The surface this nanobody covers is built mostly from two loops of a DUF4177 domain-containing protein from Micromonospora. One carries a histidine and a tryptophan and leads into a helix, and the other presents an aspartate and a second histidine.

The target sequence is: MSLVSPQQLAQERVVSADAILGGQVDLRAYPHRHLVVTAKHSWGRSGFRPLMEAVEHLSNYGWELVNVTSVGDGHHLYAAMRRSA

The starting nanobody is: QVQLVESGGGLVQAGGSLRLSCAASGFTSRYSIMAWFRRAPGKEREFVAYILLYGGPTEYTDSVKGRFTISRDHAKNTVSLQMNSLRPEDTAVYYCARRDLGDPDDKPYWGQGTRVTVSA

Computed backbone of the complex, before any changes:
Amino acid sequence: MSLVSPQQLAQERVVSADAILGGQVDLRAYPHRHLVVTAKHSWGRSGFRPLMEAVEHLSNYGWELVNVTSVGDGHHLYAAMRRSA
Amino acid sequence: QVQLVESGGGLVQAGGSLRLSCAASGFTSRYSIMAWFRRAPGKEREFVAYILLYGGPTEYTDSVKGRFTISRDHAKNTVSLQMNSLRPEDTAVYYCARRDLGDPDDKPYWGQGTRVTVSA
């Protein structure tokens, strides 16, 4: 199983819900207080489902949900996450 | 009560075009995704295309990319499938489908289908 590049993640600050749920993300070296998790809608699955599963998963590791939003064409959902102090 | 009604199917020669239409009624949510599926003789129903009704993103199965276009008409609450460069392997019953994207039941609704026959 390949991991998301920690350097690219630290630069982009965005990661997919699927990568989190697939065990492809290691946030221990991630240096920022905030992170965006994204998911998209498809016919077979509402994007809300993997997004909220990833939010719950991260909540077990000291992250809290700040906001869920959608921008532009409505295809993607974005969850802004923050480390608990 | 909710309804999906397909129209526009028929017989066409290979290389020709058809436009399918799907009228949706009775749905209260506008945050939804609509799709076309097809079932060829002796085969299982397969995905063709979908469109997100809020915002408009589309996706297609590989075998129809560049030939088929899914679109919507907000005013008429309809979704269409423009089918160009038709091939005999496109012969199928075409079904309109809908899912409401906030619905906790997360179940699809299906139309009755419209038959498309592409002759060689």

All structures and effects on binding here are computed rather than measured. Numbering runs sequentially along each chain and follows no antibody scheme.

At the outset, target Trp43 is surrounded by the binder's Ile33 and Ala35 from CDR1, Phe37 from the framework, Tyr50 from CDR2, and Ala97, Arg99 and Pro108 from CDR3. Binder Tyr31 and Leu101 meet target His41, while binder Leu52 and Pro57 reach the second loop. Each design is made from, and compared with, the best so far, which I call the template.

The first design makes Ala97Leu at the base of CDR3, where the alanine rests against target Trp43. The substitution is predicted to reduce affinity. No reliable pose emerges, so I can only infer that leucine is too large for the space beside the indole ring. The starting nanobody remains the template.

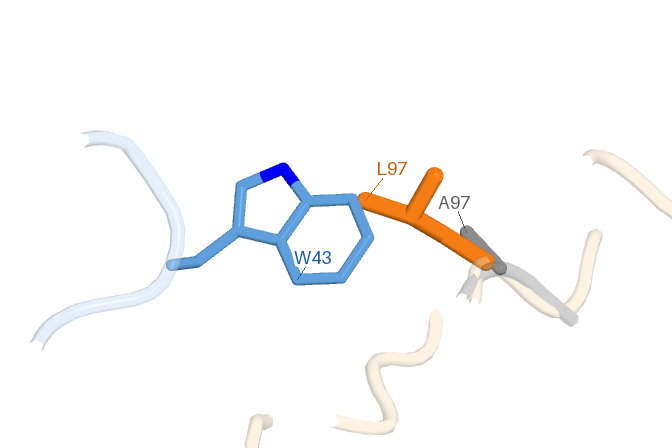
Ala97Leu is laid onto the template's pose beside target Trp43, with the old side chain gray, the new one orange and the target blue. Here and below, any dashes link polar atoms that lie close in one sampled model; the text goes by what most predictions agree on, which may be fewer bonds.

Next comes Tyr31Thr/Leu52Ser. The CDR1 tyrosine hydrogen-bonds to target His41 and lies against both it and Phe48, while the CDR2 leucine touches target His75. The change is expected to hurt binding, and the template stays. The complex cannot be placed with confidence, but two small polar side chains would plausibly cover these rings less well.

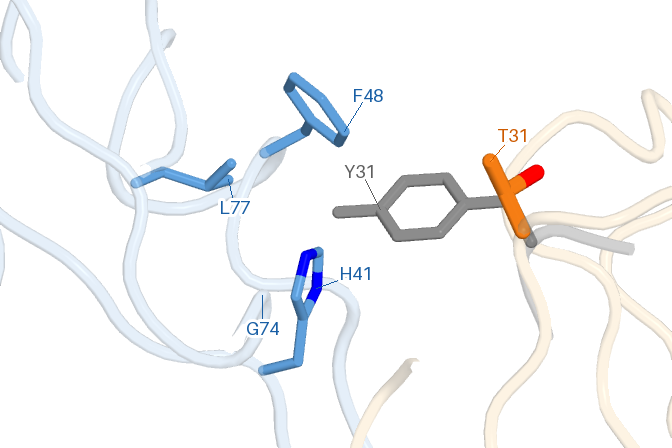
Tyr31Thr is shown with target His41, Phe48, Gly74 and Leu77.

Tyr54Lys/Pro108Ala replaces a CDR2 tyrosine that grazes target Asp73 and Gly74, and a CDR3 proline that sits against target Trp43. Following these edits, the binder is predicted to hold the target more tightly, and it becomes the template. Lys54 finds no lasting partner, and Ala108 keeps the tryptophan contact. Elsewhere, binder Tyr50 gains hydrogen bonds to target His75 and the backbone of His41, and binder Leu52 now reaches that same His41. The interface may be settling differently, though neither edit can be credited alone.

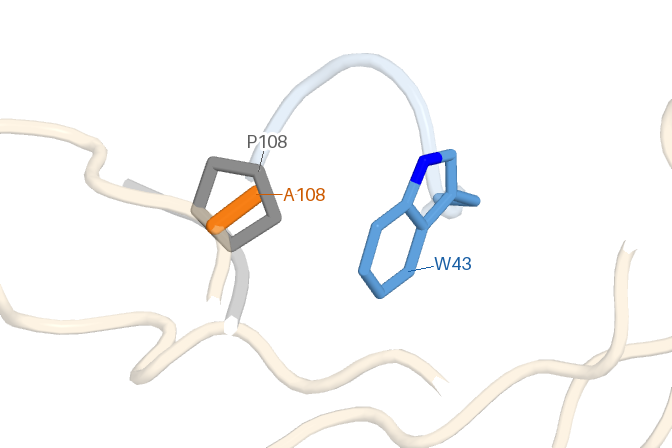
Pro108Ala is shown with target Trp43.

Pro57His alters the CDR2 residue lying against target Asp73 and His75. This substitution greatly enhances predicted affinity and is carried forward. His57 keeps both contacts, hydrogen-bonds to both residues, and forms a backbone-to-backbone hydrogen bond with Asp73. Proline has no amide hydrogen and restricts the chain, so its removal probably lets the two backbones pair. Binder Leu52 shifts from target His75 to Gly74. The gain comes despite binder Tyr50 losing its bond to target His75, and binder Glu59 its salt bridge to target Lys40.

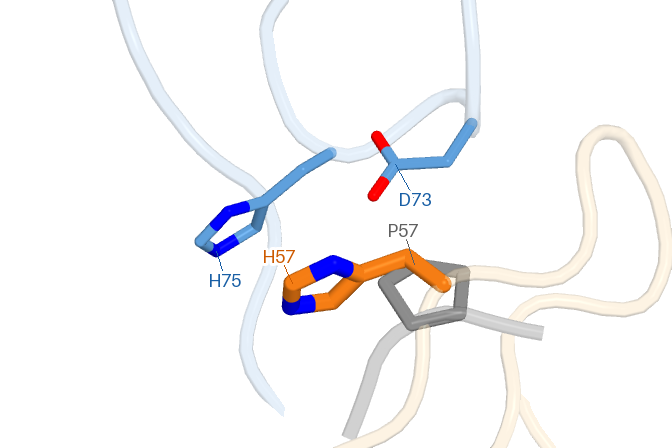
Pro57His is shown with target Asp73 and His75.

Back in CDR3, Ala97Phe/Arg98Tyr changes the alanine beside target Trp43 and an arginine that only brushes it. In the prediction this hurts binding badly, and the edits are dropped. Phe97 hardly reaches the tryptophan, and Tyr98 has no stable contact. Binder Ala35 and Arg99 lose the indole while framework Phe47 picks it up, which suggests that added bulk displaces it from its pocket.

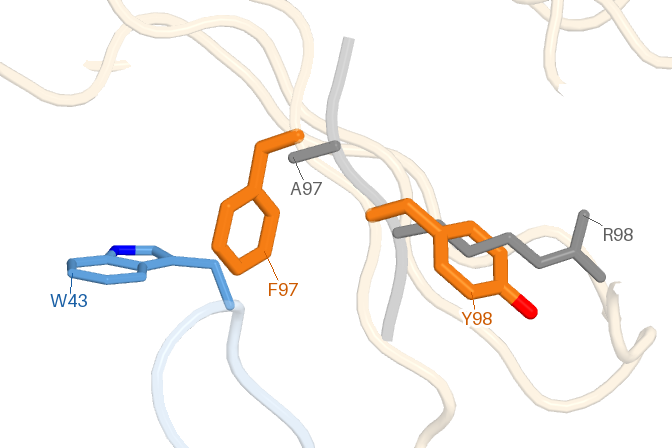
Ala97Phe/Arg98Tyr is shown with target Trp43.

Arg99Gly/Gly102Leu takes away a CDR3 side chain that lies along target Trp43 and adds one where the loop has no regular contact. With these edits the binder is expected to bind far less tightly, so the template stands. Leu102 reaches target Phe48, but Gly99 scarcely touches the tryptophan. The likely cost is one wall of the pocket, perhaps along with a floppier loop.

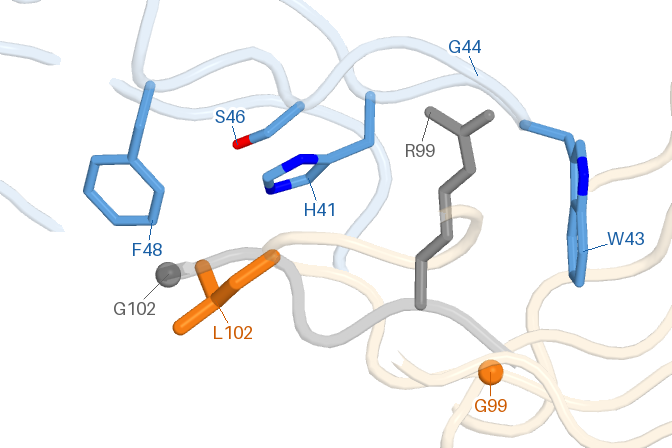
Arg99Gly/Gly102Leu is shown with target His41, Trp43, Gly44, Ser46 and Phe48.

Gly102Leu/Asp103Phe changes two CDR3 residues, neither in steady contact with the target. The double substitution enhances computed affinity and gives the new template. Leu102 again meets target Phe48, whereas Phe103 finds no consistent partner, and binder Pro104 loses a backbone hydrogen bond to target Arg49. Covering the target's phenyl ring with leucine is the simplest explanation, although an indirect contribution from position 103 remains possible. The result also points to Arg99Gly as the liability in the previous design.

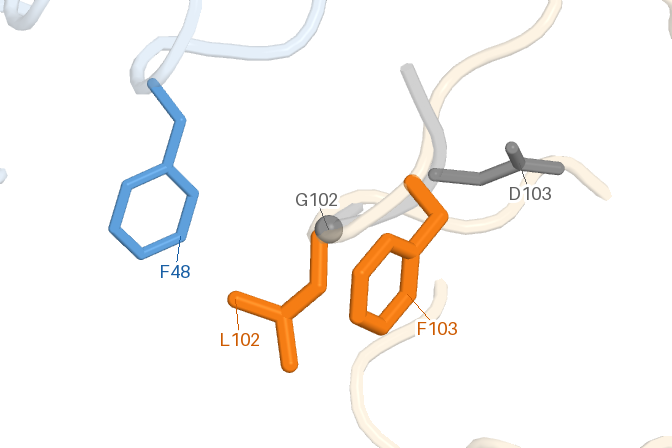
Gly102Leu/Asp103Phe is shown with target Phe48.

Arg98Glu/Arg99Pro replaces both CDR3 arginines. The first skims target Trp43, and the second now both lies against it and hydrogen-bonds to its backbone. The change is predicted to hurt binding severely and is not kept. There is no trustworthy pose to inspect. Proline cannot donate that hydrogen bond and may distort the loop, and the charge reversal next door could add to the damage.

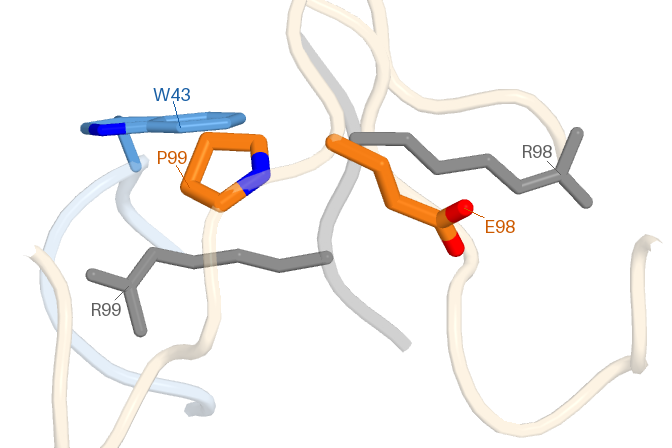
Arg98Glu/Arg99Pro is laid onto the template's pose beside target Trp43.

Ala35Val/Pro104His involves a CDR1 alanine touching target Trp43 and a CDR3 proline touching target Ser46. Following these edits, modelled binding is weaker, and the template is unchanged. Val35 still contacts the tryptophan and His104 makes a backbone hydrogen bond to target Arg49, while binder Leu52 loses target Gly74. Valine may crowd the pocket, or the loop may miss proline's rigidity; the contacts do not decide it.

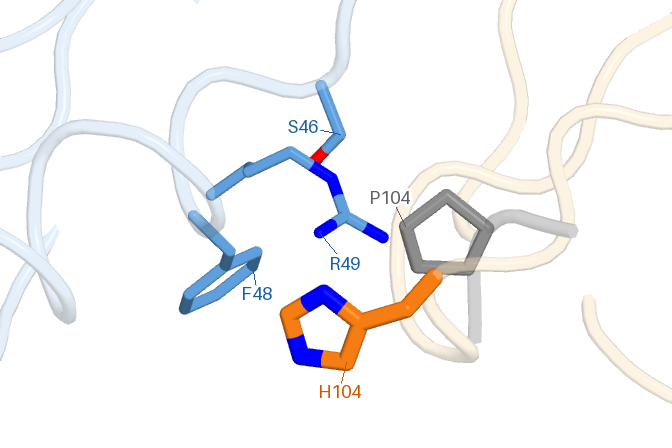
Pro104His is shown with target Ser46, Phe48 and Arg49.

Tyr31Phe/Ile33Val trims two CDR1 residues, the tyrosine that bonds to target His41 and leans on Phe48, and the isoleucine against target Trp43. These substitutions reduce predicted affinity and are set aside. Val33 retains its contact, but Phe31 no longer engages the target steadily. I suspect the hydroxyl holds the ring in place through its hydrogen bond, though the shorter valine may cost something too.

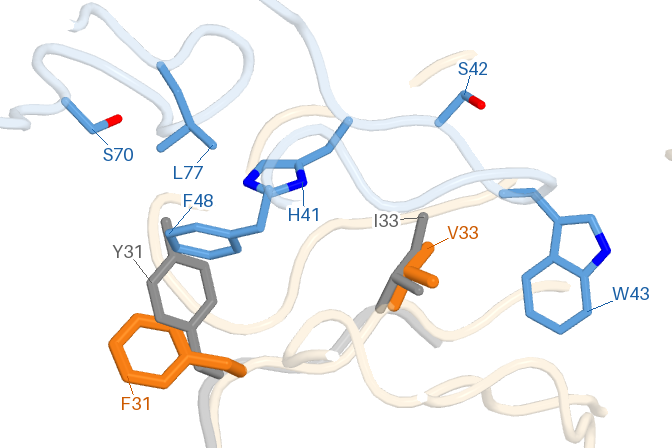
Tyr31Phe/Ile33Val is shown with target His41, Ser42, Trp43, Phe48, Ser70 and Leu77.

Arg98Gln/Arg99Met returns to the arginines, one at the fringe of target Trp43 and one packed and bonded against it. The change is computed to hurt binding, leaving the template in place. Met99 covers target Trp43 and Gly44 without the hydrogen bond, and Gln98 stays peripheral. Binder Tyr31 also loses its bond to target His41. A long nonpolar chain seems to do part of Arg99's job, which would fit a smaller penalty than in the glycine and proline designs.

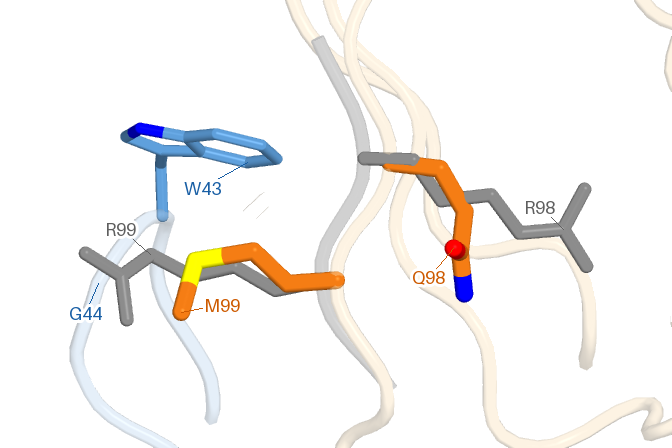
Arg98Gln/Arg99Met is shown with target Trp43 and Gly44.

Ile33Met/His57Ala edits the isoleucine beside target Trp43 and the histidine bonded to target Asp73 and His75. This binder is expected to bind less tightly and is not retained. Met33 touches target Ser42 as well as Trp43. Ala57 loses the side-chain hydrogen bonds but preserves the packing and backbone pairing, and binder Tyr50 gains bonds to target His41 and His75. These contacts alone do not show which edit is responsible.

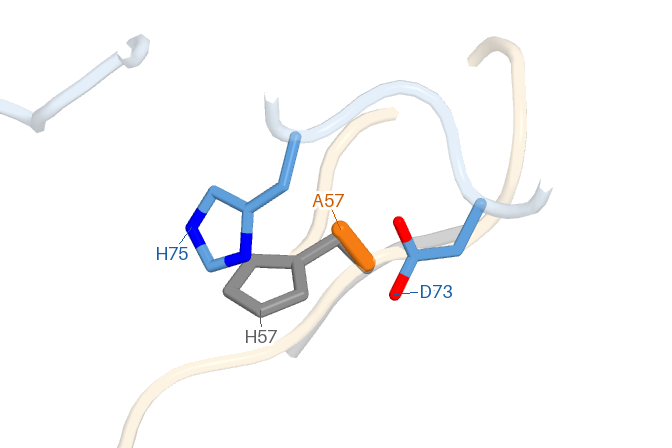
His57Ala, from the paired edit, is shown with target Asp73 and His75.

His57Ala is then made alone, at the same contact with target Asp73 and His75. The substitution is roughly neutral for predicted affinity, and the template keeps histidine. The backbone bond survives, and binder Tyr50 picks up target His75, perhaps in compensation. So the earlier gain at position 57 probably owes more to the freed backbone than to the imidazole, and Ile33Met is the likely burden in the preceding pair. Binder Arg99 also loses its bond to target Trp43 here, so that bond may be dispensable.

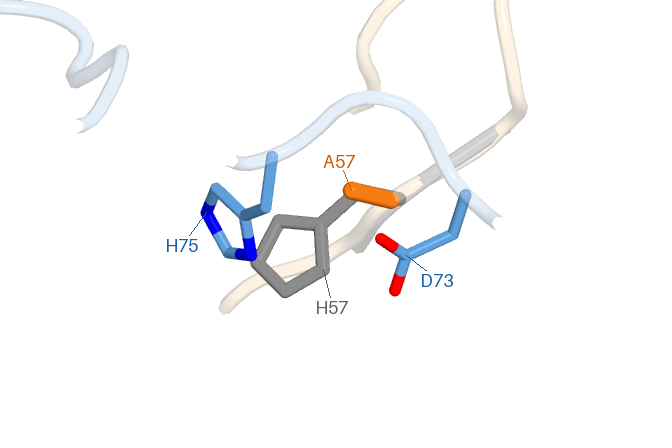
His57Ala alone is shown with target Asp73 and His75.

Arg98Val/Leu102Ile puts beta-branched residues into CDR3, where the arginine grazes target Trp43 and the leucine covers target Phe48. The change is predicted to hurt binding and goes no further. Both new residues keep much the same contacts, but binder Tyr31 loses its hydrogen bond to target His41. Branching may subtly reshape the loop, though the local contacts offer no clear explanation.

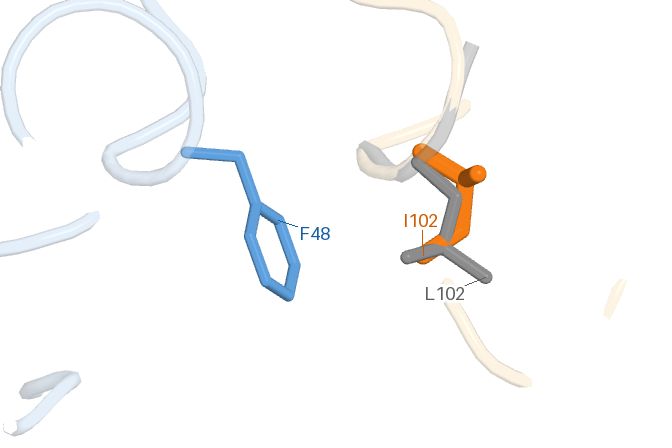
Leu102Ile is shown with target Phe48.

Leu52Thr/Leu101His changes two leucines that flank target His41. The CDR2 one also touches target Gly74, and the CDR3 one meets target Ser46 through packing and a backbone hydrogen bond. Following these edits, the binder is predicted to bind far less tightly, and the template stays. The pose is too uncertain to read, but losing nonpolar cover around the target histidine is a reasonable guess.

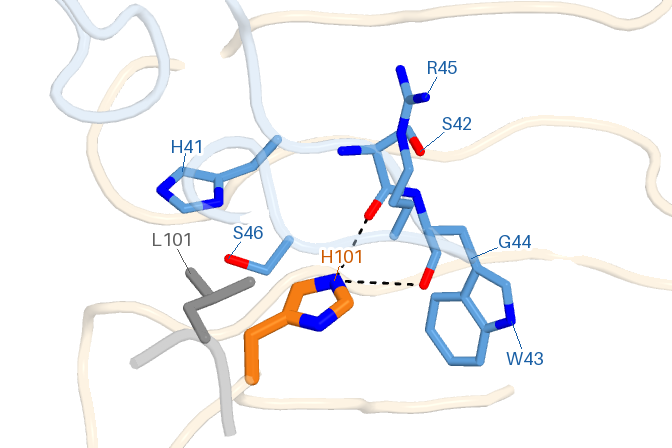
Leu101His is shown with target His41, Ser42, Trp43, Gly44, Arg45 and Ser46.

Leu52Phe puts an aromatic ring in place of the leucine between target His41 and Gly74. The substitution sharply reduces modelled affinity and is discarded. Phe52 leaves that histidine and lies along target Asp73, Gly74 and His75. The backbone of target Asp73 now pairs with binder Gly55 instead of His57, as though the larger ring pushes CDR2 out of register.

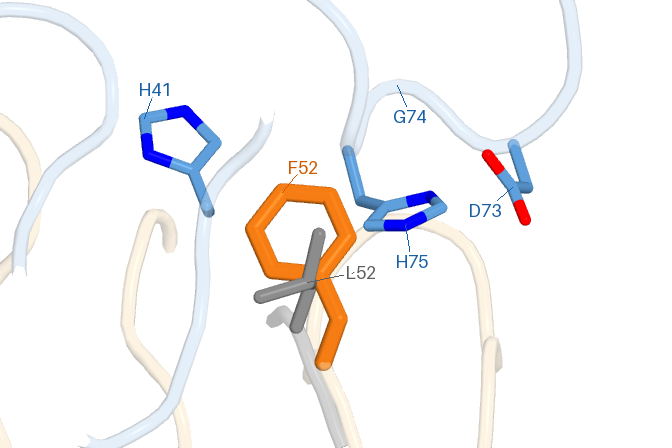
Leu52Phe is shown with target His41, Asp73, Gly74 and His75.

The best design overall carries Tyr54Lys/Pro57His/Gly102Leu/Asp103Phe/Pro108Ala. It is predicted to bind far better than the start, with moderate confidence in the modelled interface.

Its sequence is: QVQLVESGGGLVQAGGSLRLSCAASGFTSRYSIMAWFRRAPGKEREFVAYILLKGGHTEYTDSVKGRFTISRDHAKNTVSLQMNSLRPEDTAVYYCARRDLLFPDDKAYWGQGTRVTVSA

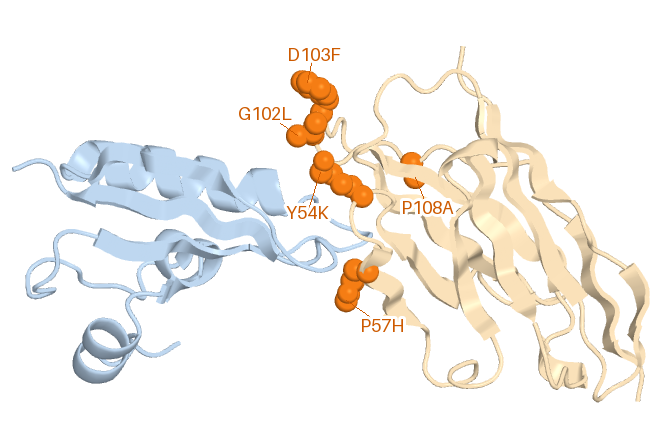
The final complex has the target in pale blue and the binder in pale orange, with side chains that differ from the start as orange spheres.

The predictions favor a binder that closely encloses target Trp43. That means small residues at binder positions 35, 97 and 108, isoleucine at 33, the rings of Phe37 and Tyr50, and a long arginine at 99. Around target His41, Ser46 and Phe48, they favor binder Tyr31 with its hydroxyl and leucines at 52, 101 and 102, while binder Asp106 forms a salt bridge to target Arg49 that no edit probes directly. At the second loop, they favor a binder residue 57 whose backbone can pair with target Asp73, with histidine and alanine serving about equally.

They argue against proline at binder position 57, phenylalanine at 52 and extra bulk at 97. On the less direct evidence of paired edits, they also discourage replacing the binder's Arg98 and Arg99 or putting polar side chains in place of the leucines that flank target His41.